A binder for the ribosomal silencing factor RsfS, from Alphaproteobacteria, faces a mixed surface. It must cover aromatic and aliphatic side chains spread over helices, strands and loops, while accommodating the charged and polar groups among them.

Target sequence: MLSLIKSTLEDDKAEDLVTIDLTDKTSLADHMVIATGSSSRRVAAMAEHIVEAIKDAGQGRASAEGTEQGDWVLVDTGDVIVHLFRPEVRAFYNIEEMWGVENPALKQQAARLY

Starting binder, a helical protein of 84 residues: SMTEKEKAEEAIEEVEELIEEVEEEIKGADEKEKRLSKRLLKFIKKFYGMVESLVEAGDDDYPIMQHALIILIVYLRKMLKKLQ

Co-folded model of the target and the binder:
């Protein structure tokens, strides 16, 4: 499941893809994947492609929350939780902090300040 | 019709109710699950406080803030399912 999600996102040219192993951090899922799409339309399409890929592979069902707006989409596949963001939204909410992981969007923002 | 502010306020009530339910269910969990659930709940509460303050400040970006609250609801419901 994880590799299918990552290849789907890579094929959609997702940016700043981060994978977090959750097995020692929470019982809710095994992995979290966080990625950036360049526009709301691309973020929504990335989410839809993951849901479709999981369905087509017979890997159960996935649900997506937020595809209408496309600013921040949660895809829950059970074993993998996927967060898809526009760049400015990812930097603002900084959910990587929850897991002790560096946020690529904040790193880019700091470099811009020179 | 319901405004974006009213939708965000409804989501706030739901988050608060779910936090209370999770806190109660944690009491019955084994020690490992208590530790993991308390840690995650601490982060959820911190994130919730940030989003609630933005709603209170009257920012026009209510749709994205309502969505952030809905994501917390998803997390809280997953926690309840695991704990029950």
């Amino acid at each position: 499941m994880l590799s299918l999600i990552k290849s789907t996102l890579e094929d959609d040219k997702a940016e700043d893809l981060v994978t977090i192993d959750l097995t020692d951090k929470t019982s809710l899922a095994d992995h979290m994947v966080i990625a950036t799409g360049s526009s709301s339309r691309r973020v929504a399409a990335m989410a839809e492609h993951i849901v479709e890929a999981i369905k087509d592979a017979g890997q159960g069902r996935a649900s997506a929350e937020g595809t209408e707006q496309g600013d921040w989409v949660l895809v829950d596949t059970g074993d993998v939780i996927v967060h898809l963001f526009r760049p400015e939204v990812r930097a603002f909410y900084n959910i990587e902090e929850m897991w002790g992981v560096e946020n690529p969007a904040l790193k880019q923002q700091a470099a811009r300040l020179y | 019709s319901m405004t974006e502010k009213e939708k965000a306020e409804e989501a706030i009530e739901e988050v608060e109710e779910l936090i209370e339910e999770v806190e109660e269910e944690i009491k019955g969990a084994d020690e490992k699950e208590k530790r993991l659930s308390k840690r995650l709940l601490k982060f959820i509460k911190k994130f919730y406080g940030m989003v609630e303050s933005l709603v209170e400040a009257g920012d026009d970006d209510y749709p994205i803030m309502q969505h952030a609250l809905i994501i917390l609801i998803v997390y809280l419901r997953k926690m309840l399912k695991k704990l029950q």

All structures and binding effects here are computed, not measured, and may be mistaken. Each variant mutates the binder and is compared with the parent sequence, the best design up to that point.

## Variant 1

Problem: What do I64W, H67R, A68M and I71M do together in helix 3?

Solution: They are predicted to weaken binding greatly. The original residues cover target Trp72, Leu74 and Tyr93, among others. Crowding is plausible, but the variant yields no reliable model to show which mutation matters.

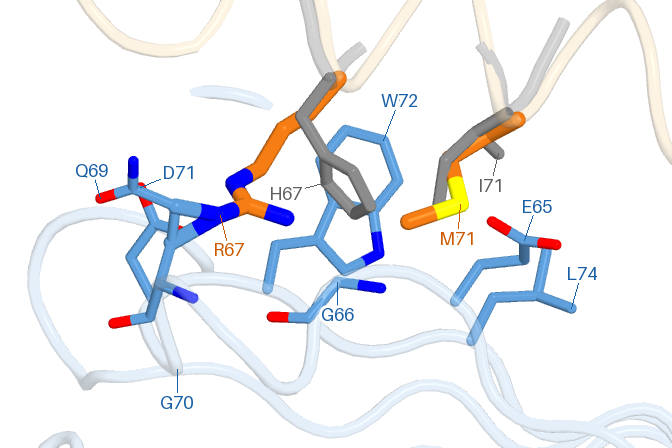
H67R and I71M (old side chains gray, new orange) near target Glu65, Trp72 and Leu74 (blue). The close-ups each come from a single predicted structure, whose polar contacts are dashed; the description keeps to bonds found in a majority of the models.

## Variant 2

Problem: How do V51D and L54D in helix 2 combine with I71L and K82Q in helix 3?

Solution: The variant is predicted to bind far more weakly, and its placement is uncertain. Binder Leu54 originally rests against target Phe92, where burying a charge could be costly, though any of the mutations may contribute.

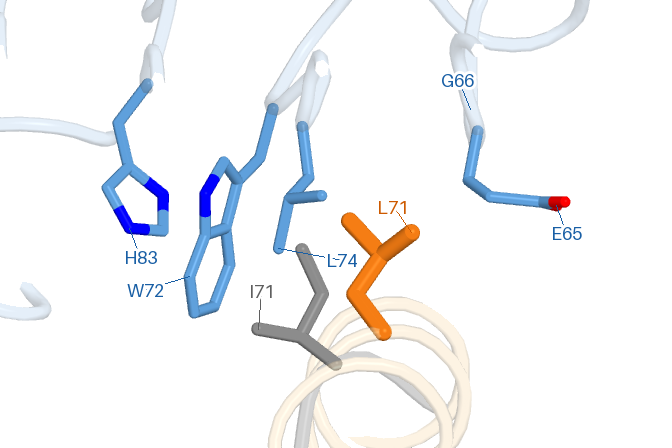
I71L beside target Trp72, Leu74 and His83.

## Variant 3

Problem: What does H67M alone do in helix 3?

Solution: It is predicted to strengthen binding and enters the parent sequence. Methionine gives up histidine's hydrogen bond to the target's Trp72 backbone, but still touches Glu65 and Trp72 and adds Gly66. A flexible, uncharged chain may fit this surface better.

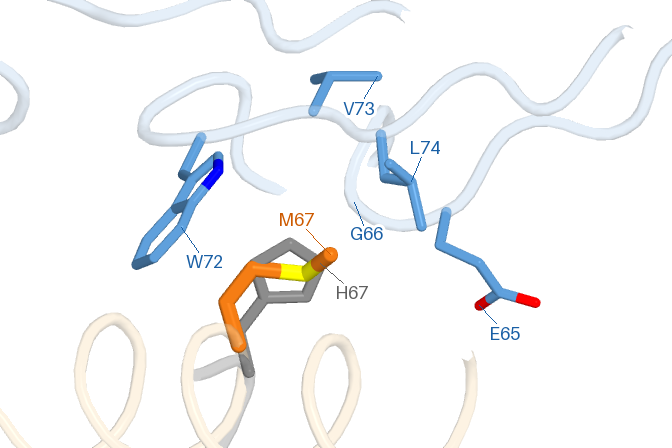
H67M with target Glu65, Gly66 and Trp72.

## Variant 4

Problem: What follows from F43N in helix 2?

Solution: This mutation is predicted to stabilize the complex greatly and is carried forward. Phenylalanine only leans on target Met98, whereas asparagine also hydrogen-bonds to its backbone. Binder Leu40, Ile44 and Phe47 now reach that methionine too, suggesting a closer fit.

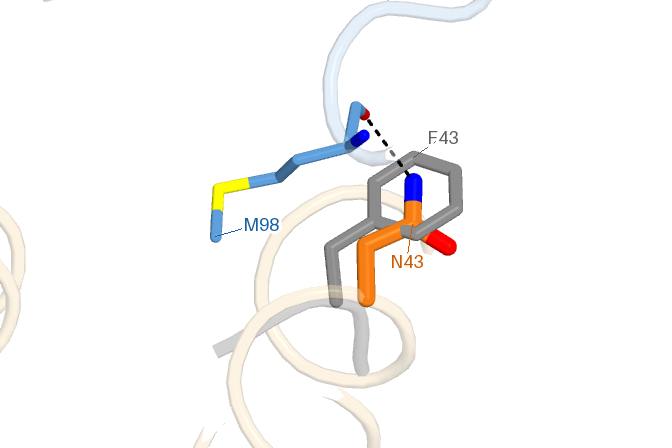
F43N beside target Met98.

## Variant 5

Problem: How does K78I in helix 3 fare?

Solution: It is predicted to be damaging. Isoleucine still touches target Leu28 but cannot form lysine's salt bridge with target Asp76, which probably explains the loss.

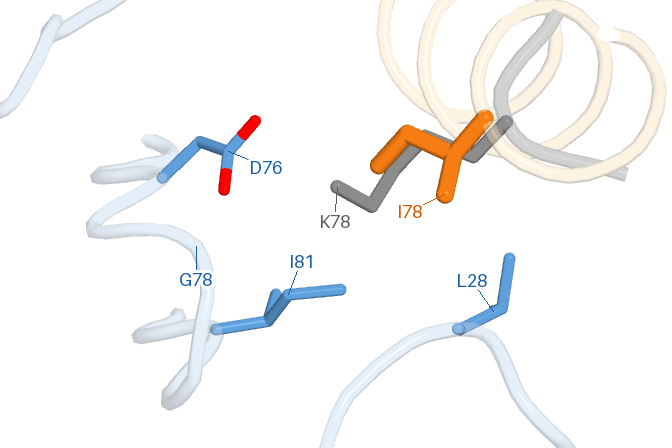
K78I near target Leu28 and Asp76.

## Variant 6

Problem: What is the effect of Y75M in helix 3?

Solution: The binder is predicted to bind much more weakly. Methionine retains contact with target Met98 and Trp99 but loses Met32 and His83, including tyrosine's hydrogen bond to that histidine. Hydrophobic character alone seems insufficient here.

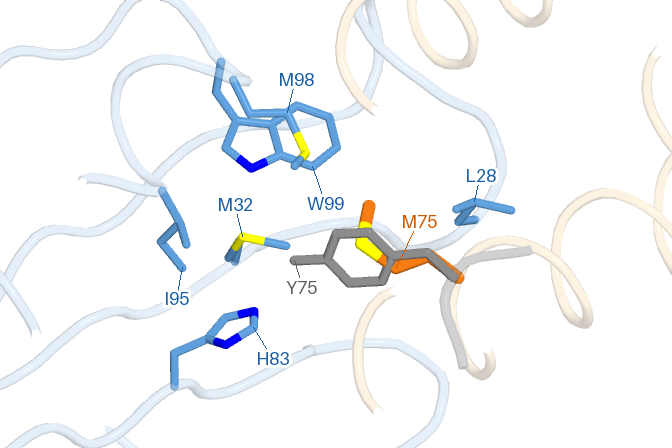
Y75M among target Met32, His83, Met98 and Trp99.

## Variant 7

Problem: What happens when N43T exchanges one polar residue for another?

Solution: The exchange is predicted to weaken binding. Threonine touches target Met98 without the backbone hydrogen bond, perhaps because its hydroxyl cannot reach as far as asparagine's amide.

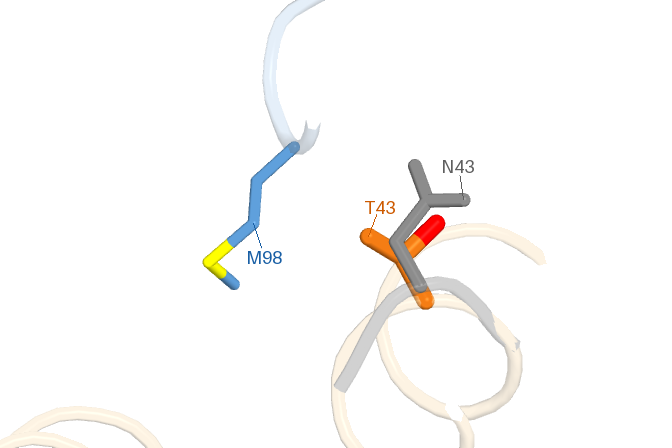
N43T beside target Met98.

## Variant 8

Problem: How does the complex respond to I71F in helix 3?

Solution: Phenylalanine is predicted to destabilize it severely. The ring keeps target Trp72 and His83 as neighbors but trades Leu74 for Ile95 and Met98. Reaching farther apparently does not compensate for a poorer fit against the strands.

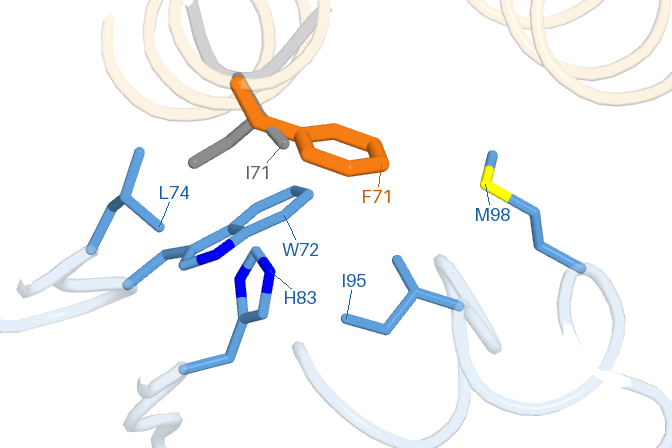
I71F among target Trp72, Leu74, His83, Ile95 and Met98.

## Variant 9

Problem: What results from L36M, F47L and M50W in helix 2, plus I71V?

Solution: Together they are predicted to be advantageous, and all join the parent sequence. Tryptophan adds target Phe92 to the existing Tyr93 contact, valine preserves isoleucine's partners, and binder Asp60 gains a hydrogen bond to target Tyr93. Meanwhile, binder Met36 loses target Lys25, and binder Leu47 retains only target Met98. No single mutation can be credited.

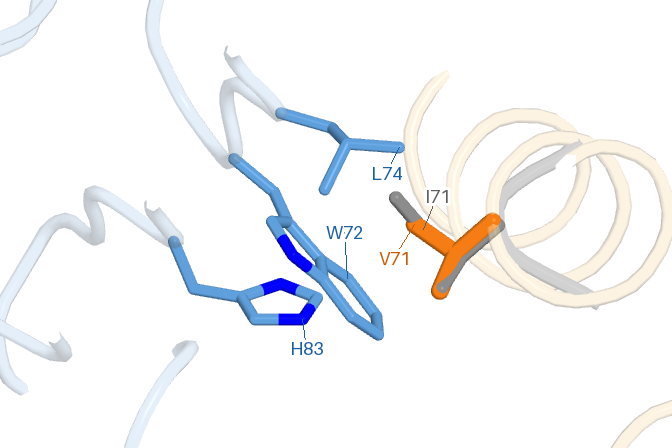
I71V against target Trp72, Leu74 and His83.

## Variant 10

Problem: What does the reversion L47F do?

Solution: It is predicted to be tolerated, with binding essentially unchanged, so the parent keeps leucine. Phenylalanine regains target Trp72, Tyr93 and Ile95, but other contacts disappear, including binder Asp60's hydrogen bond. These effects may cancel.

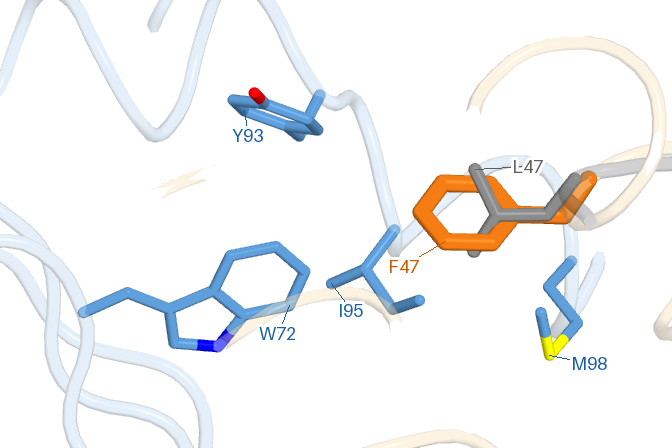
L47F with target Trp72, Tyr93, Ile95 and Met98.

## Variant 11

Problem: How does A68W in helix 3 affect binding?

Solution: It is predicted to be highly damaging. Like alanine, tryptophan touches target Trp72 and Tyr93, and it adds Ile95. However, binder Lys46 loses its salt bridge to target Glu97, and binder Leu54 leaves target Phe92 and Tyr93. The bulky ring may wedge helix 2 away.

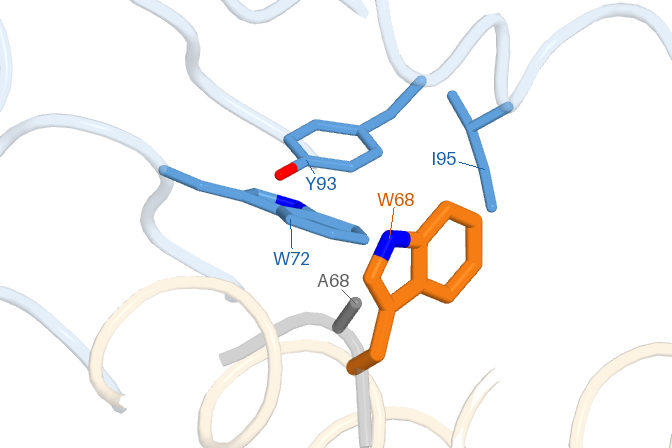
A68W near target Trp72, Tyr93 and Ile95.

## Variant 12

Problem: What comes of E25A in helix 1 with M36K, N43P and W50F in helix 2?

Solution: The set is predicted to destabilize the complex. Lysine loses methionine's packing against target Asp24 and Thr26, and proline cannot donate the hydrogen bond to target Met98. Phenylalanine keeps tryptophan's partners, while binder position 25 makes no lasting contact either way. Individual effects remain unresolved.

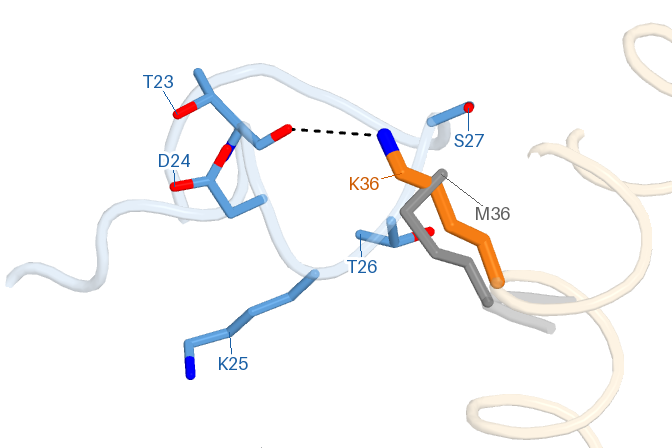
M36K beside the target stretch from Thr23 to Ser27.

## Variant 13

Problem: What does N43P do by itself?

Solution: It is predicted to weaken binding sharply. Contact with target Met98 survives, but the hydrogen bond does not, and proline may also distort helix 2. The contacts do not explain why the preceding combination suffers less.

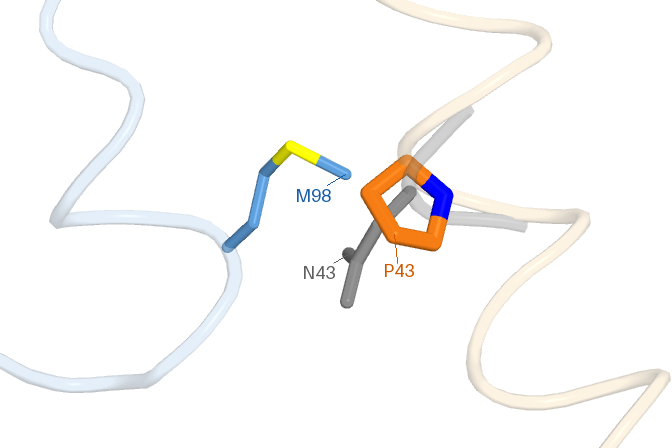
N43P beside target Met98.

## Variant 14

Problem: How do E33L, M36W and L47V in helix 2 behave with K82S in helix 3?

Solution: This variant is predicted to bind far more weakly. Binder Glu33's hydrogen bond to target Ser27 is lost, although serine bonds to that residue and tryptophan to the target's Asp24 backbone. Valine still touches target Met98. Lost contacts with target Tyr93 and Leu28 may outweigh the new bonds, but no one mutation can be blamed.

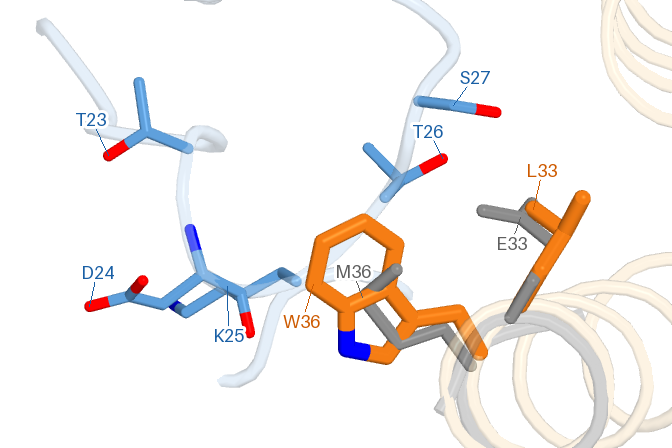
M36W and E33L along target Thr23 to Ser27.

## Variant 15

Problem: What is the consequence of Y75I?

Solution: Isoleucine is predicted to destabilize the complex greatly. Tyrosine spans target Leu28, Met32, Ile81, His83, Met98 and Trp99, whereas the shorter chain merely grazes Leu28 and Met98. As with methionine, losing both ring and hydroxyl is the likely cause.

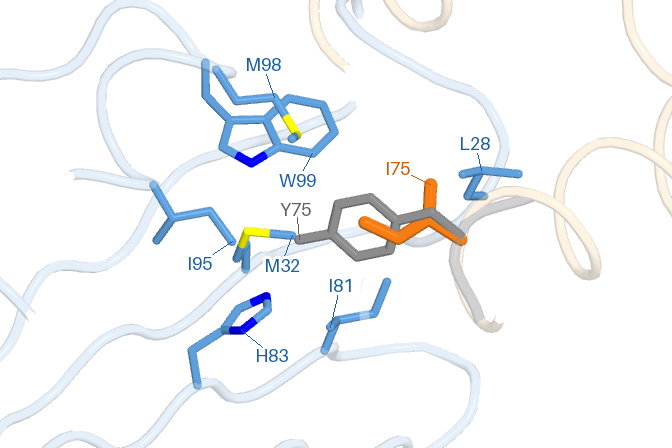
Y75I among target Leu28, Met32, His83, Met98 and Trp99.

## Variant 16

Problem: What happens with V51Y in helix 2 and I64N, K78W and K82T in helix 3?

Solution: The combination is predicted to be very damaging. Binder positions 51 and 64 both lose target Tyr93, and the latter also loses Val89. Tryptophan adds target Leu74 but forfeits the Asp76 salt bridge, while position 82 stays peripheral. Reduced nonpolar packing and lost charge pairing may both contribute.

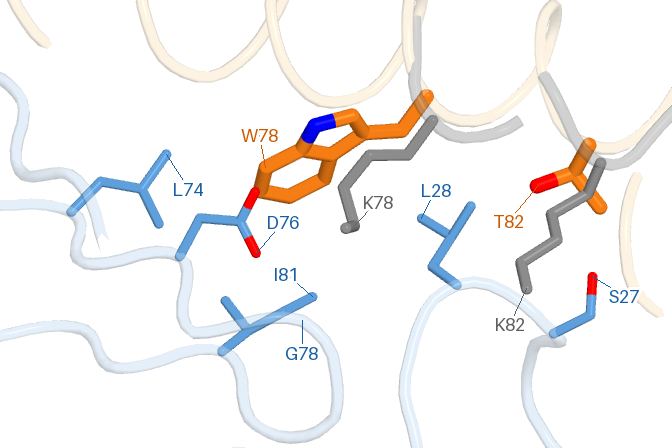
K78W and K82T near target Ser27, Leu28, Leu74 and Asp76.

## Variant 17

Problem: What does V71L do in helix 3?

Solution: Leucine is predicted to weaken binding drastically. Valine nestles against target Trp72, Leu74 and His83, but with leucine no dependable binding arrangement emerges. Since valine and isoleucine both fit, the site may prefer branching at the beta carbon, next to the backbone.

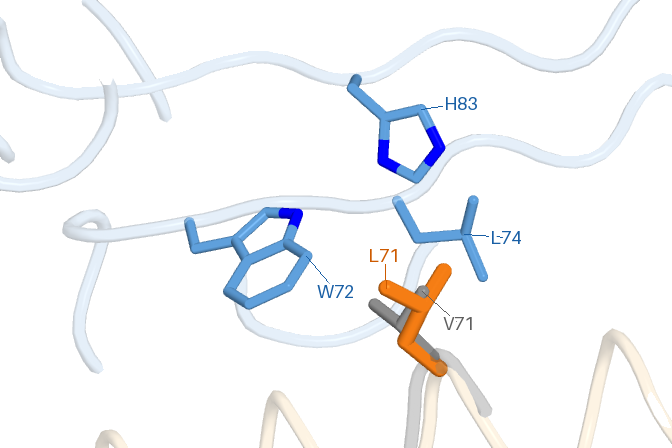
V71L beside target Trp72, Leu74 and His83.

## What this target asks of a binder

The best design is variant 9, which carries L36M, F43N, F47L, M50W, H67M and I71V relative to the start and is predicted to bind much more tightly.

Final sequence: SMTEKEKAEEAIEEVEELIEEVEEEIKGADEKEKRMSKRLLKNIKKLYGWVESLVEAGDDDYPIMQMALIVLIVYLRKMLKKLQ

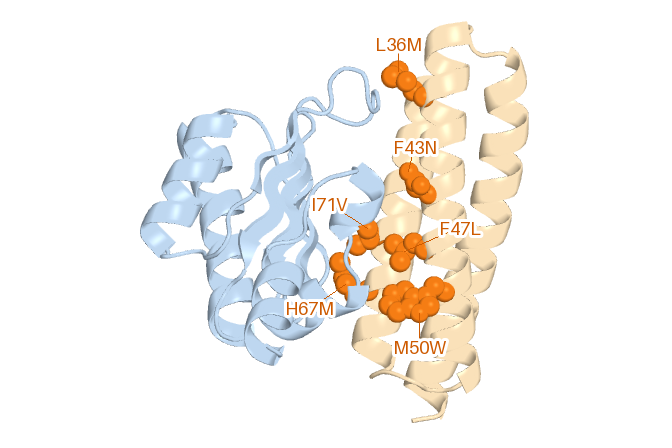
The final complex, with the target pale blue, the binder pale orange and side chains that differ from the start as orange spheres.

Binder helices 2 and 3 carry the interface. The predictions favor three precise polar pairings within it: asparagine at 43 for the target's Met98 backbone, tyrosine at 75 for target His83 and its nonpolar neighbors, and lysine at 78 for target Asp76.

Around target Trp72, they favor methionine at binder position 67, a small alanine at 68, and valine or isoleucine at 71. Position 47 accepts leucine or phenylalanine. Nonpolar residues at 50, 51, 54 and 64 appear to suit the patch around target Tyr93, though that evidence comes only from combined mutations.

The predictions argue against proline at 43, tryptophan at 68, leucine or phenylalanine at 71, and aliphatic replacements at 75. A larger side chain that touches more of this target is not necessarily a better fit.